Interviewer: The target is a MoaD/ThiS family protein from a Desulfurococcaceae archaeon.

Target sequence: MPVLRVHVLSDRLAKLLQCNEASIKVESGSYSINELIELISSHIHNIKSVLEKMRDSIFVAINGQVRYNYDEKIDVVDDVKIVIFEVGAGG

Starting binder: PEIEEEAREYLEELFKRLGMEEELKKYTIEFDFSKRDGEFDGDIIFRDENGNALAALEDLFDKMSEEQREDLAAAFREIFEKAEEALQ

Structure prediction before any mutation:
């Protein structure tokens, strides 16, 4: 089974989520980023609410691709690295 | 391609301000901006000399402080917003 390898590259986000990484086994298939977040919520239970509240403050990179549209499908056939990072406010 | 050239120049200016101009030369930057059914979609991709996007982004982020990564993310947002506006 493919594994989603999640890395949270923000100290603030990691504190809010109470972890900085997770590994989630998933079925092979086609998933949107929003669907992947739902699957991740089984391990990081508040990830949906945190990311929804901070939607304009974060980006998600899938296997090194910084993606804008969270509704577009991504084929998951092997392990996927998911990096979540924060947009700076300046300062 | 005018949008892509502007985006590339913006990133080049950012990396110069971060003192990372030479690091940026190690990568190829690709942009994939499109509009379909009135919806904008975009990707920004760094690739290393072997064309590997995952390895490139990991290498780049390992060399950046959290603040520098946040500045890069703000640039990504600006680039996406400008591309969306241009493709309306």
């Amino acid at each position: 089974m493919p594994v989603l390898r999640v890395h949270v590259l923000s100290d603030r986000l990691a504190k809010l989520l109470q972890c900085n990484e997770a590994s989630i086994k998933v079925e092979s298939g086609s998933y949107s980023i929003n669907e992947l977040i739902e699957l991740i919520s089984s391990h990081i239970h508040n990830i949906k609410s945190v990311l929804e509240k901070m939607r304009d403050s974060i980006f998600v990179a899938i296997n090194g691709q910084v993606r804008y549209n969270y509704d577009e499908k991504i084929d998951v056939v092997d392990d996927v690295k998911i990096v979540i990072f924060e947009v700076g406010a300046g300062g | 391609p005018e949008i892509e050239e502007e985006a590339r120049e913006y990133l080049e200016e950012l990396f110069k301000r971060l003192g990372m101009e030479e690091e940026l030369k190690k990568y190829t930057i690709e942009f994939d901006f499109s509009k379909r059914d009135g919806e904008f979609d975009g990707d920004i991709i760094f690739r290393d000399e072997n064309g590997n996007a995952l390895a490139a982004l990991e290498d780049l982020f390992d060399k950046m402080s959290e603040e520098q990564r946040e500045d890069l993310a703000a640039a990504f947002r600006e680039i996406f917003e400008k591309a969306e506006e241009a493709l309306q």

Designer: Every structure and effect here is computed by a prediction model rather than measured.

Interviewer: Is a design with F61Y and E84A likely to gain or lose affinity?

Designer: Likely to lose a lot. The binder's Phe61, in helix 3, packs against the target's Leu9 and Phe85, while Glu84, in helix 4, hydrogen-bonds to the target's Tyr68. The mutant has no reliable placement. Adding a hydroxyl to a greasy patch or removing that bond could be responsible.

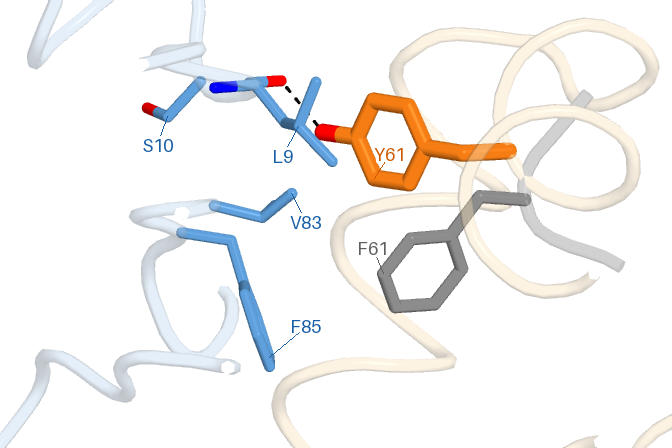
F61Y beside the target's Leu9 and Phe85, with the old side chain gray, the new one orange and target residues blue. Only one of the repeated predictions is pictured each time, with dashes for its possible hydrogen bonds; the discussion ignores those that don't recur across predictions.

Interviewer: What do F76M and E84I do to binding?

Designer: Decline, predicted to be steep. Phe76, in helix 4, lies against the target's hydrophobic Phe59, Val66 and Phe85. Methionine lacks its flat ring, and isoleucine cannot make Glu84's hydrogen bond. The complex becomes too uncertain to apportion blame.

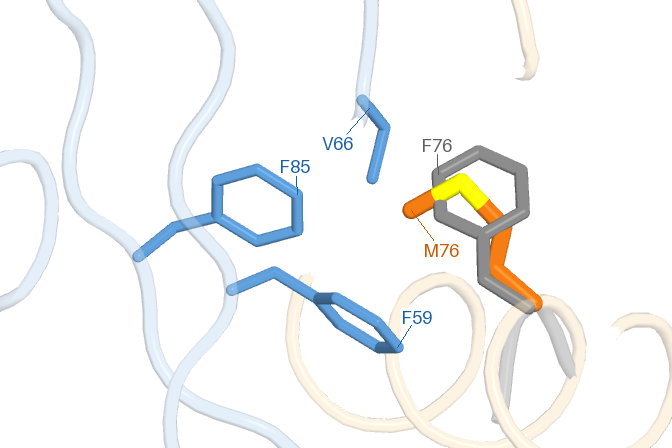
F76M with the target's Phe59, Val66 and Phe85.

Interviewer: Do E39Q, I44L, R69M and E84A give the target a stronger partner?

Designer: No, a far weaker one is predicted, with no dependable pose. In the binder's strand 2, Glu39 only grazes the target, but Ile44 pairs backbones with its Val66. Leucine could keep that pairing, whereas methionine cannot replace the bond from helix 4's Arg69 to the target's Leu9 backbone. Glu84 goes too.

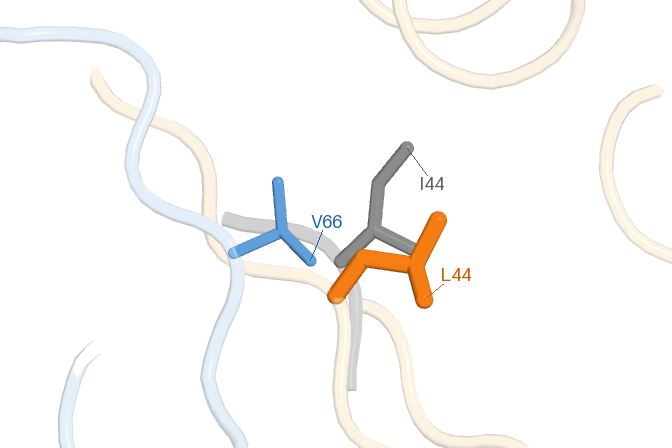
I44L beside the target's Val66.

Interviewer: Do I44H, F61S, R77Q and F80L strengthen or weaken the complex?

Designer: They weaken it greatly in the model, leaving its arrangement unresolved. In helix 4, Arg77 bonds to the target's Asp56 backbone, and Phe80 rests on its Phe59, Val66 and Tyr68. Losing the rings at 61 and 80 plausibly strips away hydrophobic contact, though the other mutations may matter.

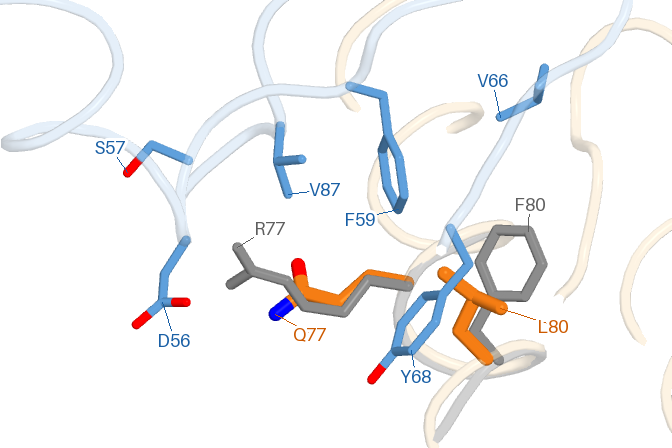
R77Q and F80L overlaid on the earlier pose, near the target's Asp56, Phe59, Val66 and Tyr68.

Interviewer: Do F40R, D43F, A74K and R77K hurt binding?

Designer: Yes, badly, by prediction. On strand 2, Phe40 packs against the target's Tyr68 and Asp43 forms a salt bridge with its Arg67. Ala74 only brushes the target. No trustworthy pose emerges, but the added positive charge near that arginine may be unwelcome.

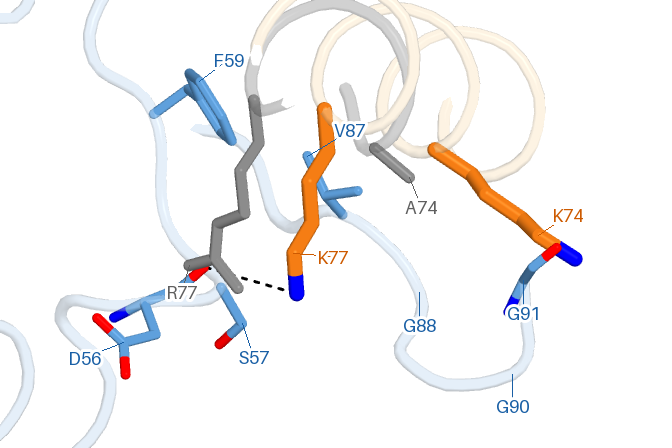
R77K and A74K near the target's Asp56, Phe59, Val87 and Gly88.

Interviewer: Would F40D, D41R, I44S and F76Y gain or lose affinity?

Designer: They are expected to lose heavily. Strand 2's Asp41 sits near the target's Glu72, so arginine looks complementary. But the binder's hydrophobic positions 40, 44 and 76 all become more polar, and the model finds no convincing fit.

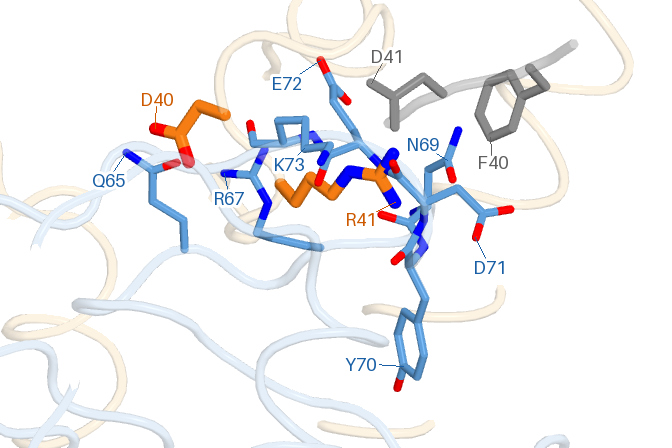
D41R and F40D overlaid on the earlier pose, near the target's Arg67, Asn69 and Glu72.

Interviewer: How would you sum up I44T with E84W?

Designer: A large predicted decline, with no credible pose. Threonine could preserve Ile44's backbone pairing but is less hydrophobic, and tryptophan puts bulk where Glu84 bonds to the target's Tyr68. Neither position changes alone, so the cause stays open.

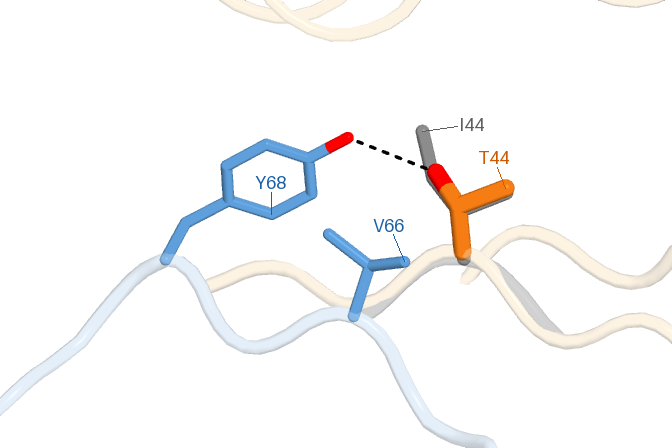
I44T with the target's Val66 and Tyr68.

Interviewer: Does F76W alone make a stronger partner?

Designer: No, a much weaker one in the prediction, which cannot place it reliably. Tryptophan is aromatic too, so the target's Phe59, Val66 and Phe85 seem to require a particular size and shape. That also fits the designs carrying methionine or tyrosine here.

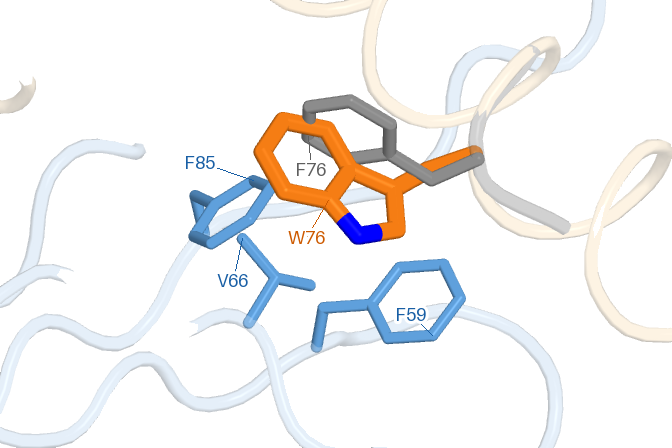
F76W overlaid on the earlier pose, against the target's Phe59, Val66 and Phe85.

Interviewer: Does E58W strengthen or weaken the complex?

Designer: It weakens the modelled complex sharply. Glu58, in helix 3, forms a salt bridge with the target's Lys81. Tryptophan removes the charge and adds bulk, either of which could explain why no clear pose remains.

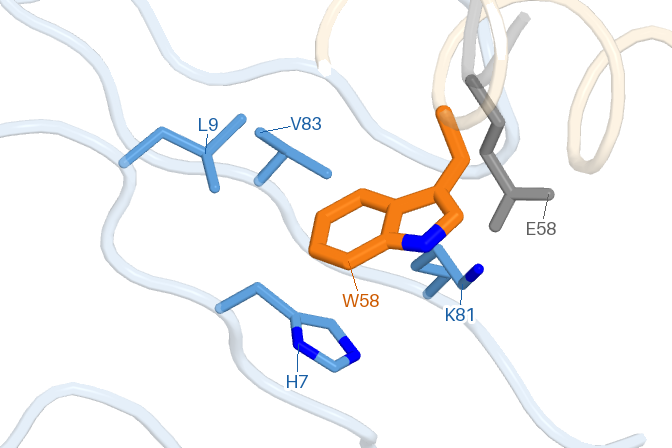
E58W near the target's His7, Leu9, Lys81 and Val83.

Interviewer: Does I45T hurt binding?

Designer: No, it is predicted to help, and this becomes the best design so far. Both side chains, on strand 2, pack against the target's Gln65. Threonine keeps a strand-friendly branched shape and may suit that polar neighbor better. The contacts themselves don't explain the gain, and the binder's Asp43 even loses its salt bridge.

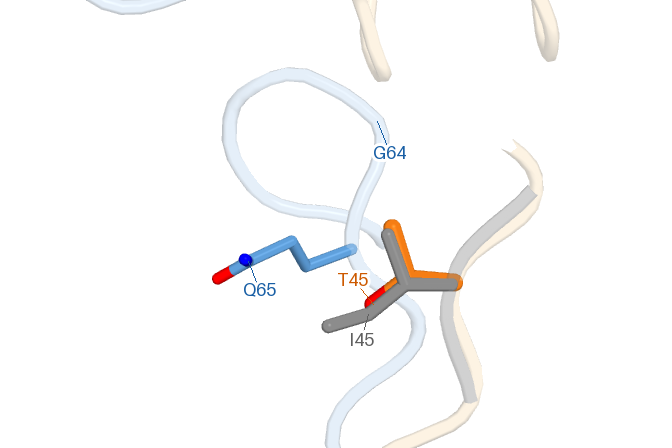
I45T beside the target's Gly64 and Gln65.

Interviewer: On that background, are D41S, D43G, L57Y and R69S likely to gain or lose affinity?

Designer: Likely to lose a great deal. Ser41 hydrogen-bonds to the target's Glu72, and helix 3's Tyr57 extends leucine's contact from the target's Gly64 to Val66. But Gly43 gives up packing on the target's Arg67, Ser69 has no lasting contact, and the binder's Thr45 and Glu66 lose contacts. Glycine may also loosen the strand.

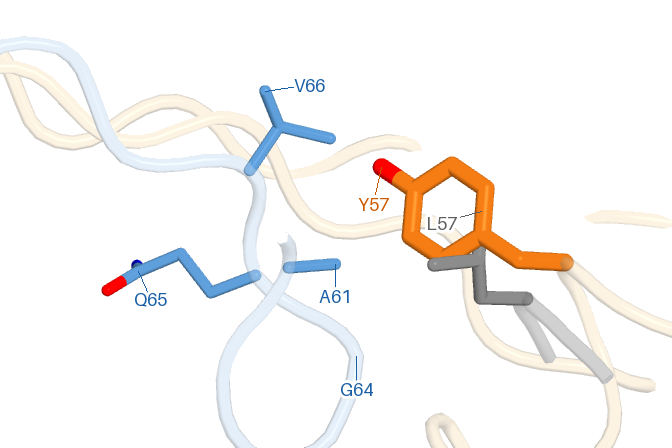
L57Y near the target's Ala61, Gly64 and Val66.

Interviewer: What is the short verdict on E70K with A74S?

Designer: Improvement, as predicted, so both are kept. In helix 4, Glu70 faces a like charge, the target's Glu86. Lysine turns that into a salt bridge and keeps the backbone bond to the target's Gly88. Ser74 adds a hydrogen bond to that glycine's backbone, which alanine hardly reaches. Either mutation or both could contribute.

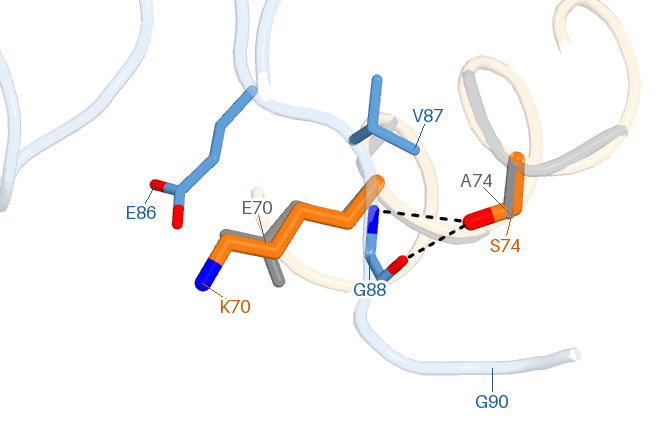
E70K and A74S with the target's Glu86, Val87 and Gly88.

Interviewer: Do D41H, D43E, E58L and E66N make a stronger partner than the best design so far?

Designer: No, a far weaker one is expected. His41 bonds to the target's Glu72, and Glu43 restores the bridge to its Arg67. However, Leu58 trades the bridge to the target's Lys81 for packing on Leu9. In helix 4, Asn66 loses glutamate's hold on the target's Ser10 and Asp11. Those losses may outweigh the gains.

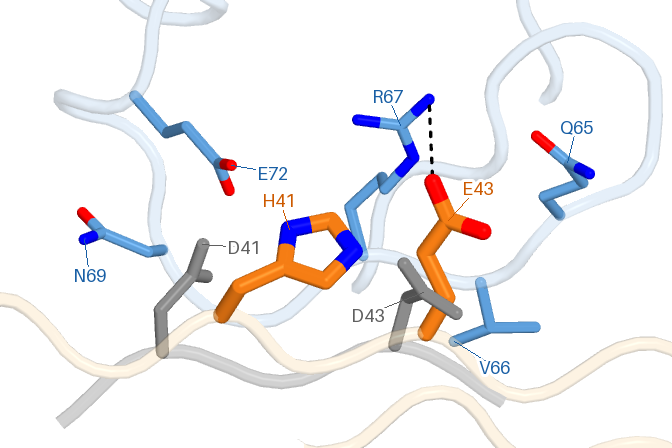
D43E and D41H near the target's Gln65, Arg67, Asn69 and Glu72.

Interviewer: Do D43L and L54Q strengthen or weaken the complex?

Designer: Neither, in the model, so they aren't kept. Leu43 packs on the target's Arg67 as aspartate does. In helix 3, Gln54 gains a hydrogen bond to the target's Asn63 but loses leucine's packing on Lys81. New hydrogen bonds elsewhere bring no net benefit either.

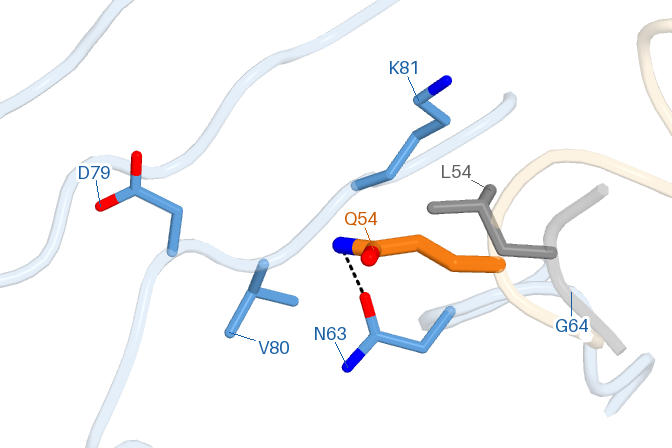
L54Q near the target's Asn63 and Lys81.

Interviewer: Does R69N hurt binding?

Designer: Yes, predicted binding falls. By now the binder's Arg69 only skims the target's Leu9 and Glu86, as does asparagine, so contacts don't explain it. Asparagine's poorer helix-forming tendency is one possibility.

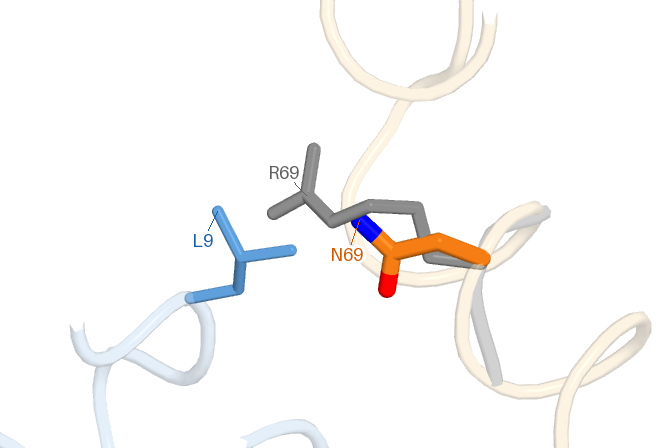
R69N beside the target's Leu9.

Interviewer: Should A73Q gain or lose affinity?

Designer: It is predicted to lose severely. Ala73, in helix 4, nestles against the target's Phe85 and Val87. No reliable pose survives with glutamine, suggesting there is no room for a longer, polar side chain.

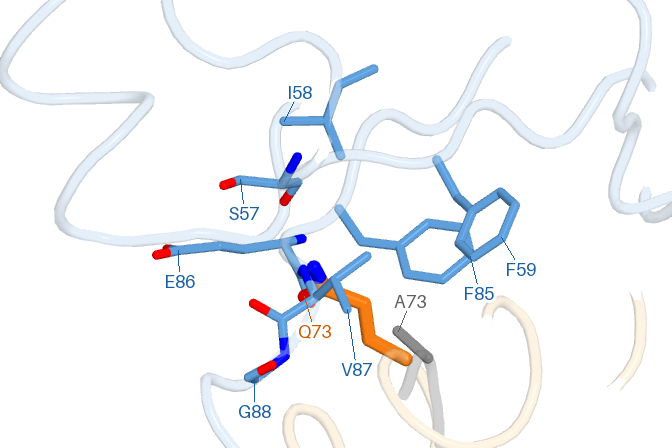
A73Q overlaid on the earlier pose, near the target's Phe59, Phe85 and Val87.

Interviewer: Briefly, what follows from L57F and K70F?

Designer: A large computed decline. Phe57 reaches beyond the target's Gly64 to Ala61, Val83 and Phe85. But Phe70 loses lysine's salt bridge to the target's Glu86 and the backbone bond to Gly88, while the binder's Glu66 loses packing. Helix 4 seems to lose its grip.

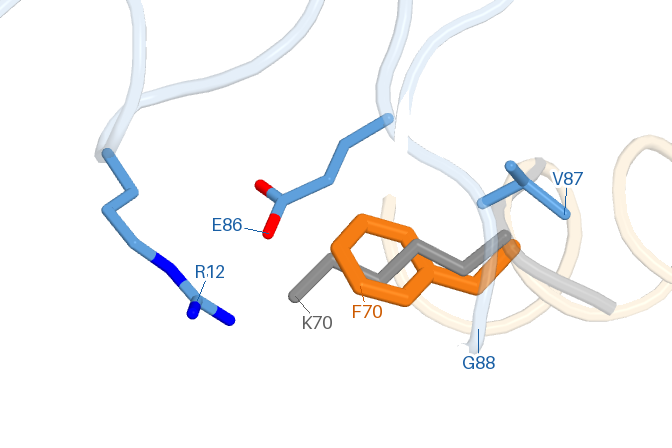
K70F near the target's Glu86, Val87 and Gly88.

Interviewer: Do E39Q, D43T, L57F and E58D give the target a stronger partner?

Designer: Yes, a stronger one is predicted, and all are kept. Phe57 makes the same broad hydrophobic contact, now with Lys70 intact. Asp58 retains the bridge to the target's Lys81, Thr43 still packs on its Arg67, and Gln39 remains peripheral. The binder's Phe40 gains a backbone hydrogen bond to the target's Asn69. Phe57 is a plausible contributor, but is never tested alone.

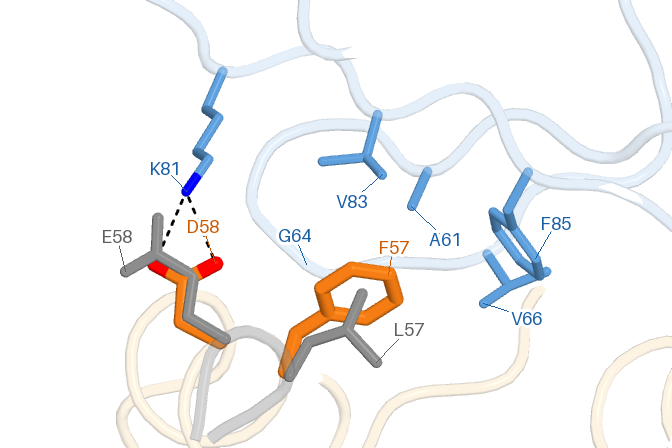
L57F and E58D with the target's Ala61, Gly64, Lys81, Val83 and Phe85.

Interviewer: Which design is best overall?

Designer: That one, with a confidently modelled interface and far better predicted binding than the start. It carries E39Q, D43T, I45T, L57F, E58D, E70K and A74S.

Final sequence: PEIEEEAREYLEELFKRLGMEEELKKYTIEFDFSKRDGQFDGTITFRDENGNALAAFDDLFDKMSEEQRKDLASAFREIFEKAEEALQ

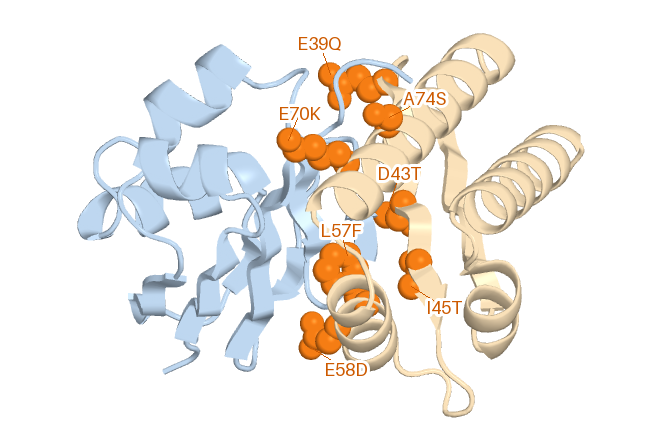
The final complex, with the target pale blue, the binder pale orange and side chains that differ from the start as orange spheres.

Interviewer: What does this target want from a binder?

Designer: The predictions favor a strand whose Gly42 and Ile44 pair backbones with the target's Tyr68 and Val66, with threonine at 45 beside the target's Gln65. The binder's position 43 tolerates uncharged residues.

They also favor phenylalanines at 57, 61, 76 and 80, covering the hydrophobic face around the target's Phe59, Val66 and Phe85, with a small alanine at 73. At the rim, the preferred design has an acid at 58 for the target's Lys81 and lysine at 70 for its Glu86. The binder's Glu66, Ser74, Arg77 and Glu84 supply hydrogen bonds, though their individual worth is untested.

The clearest things to avoid are extra bulk at 73 or 76, tryptophan at 58 and asparagine at 69. New contacts are not enough in these predictions when they come at the expense of existing ones.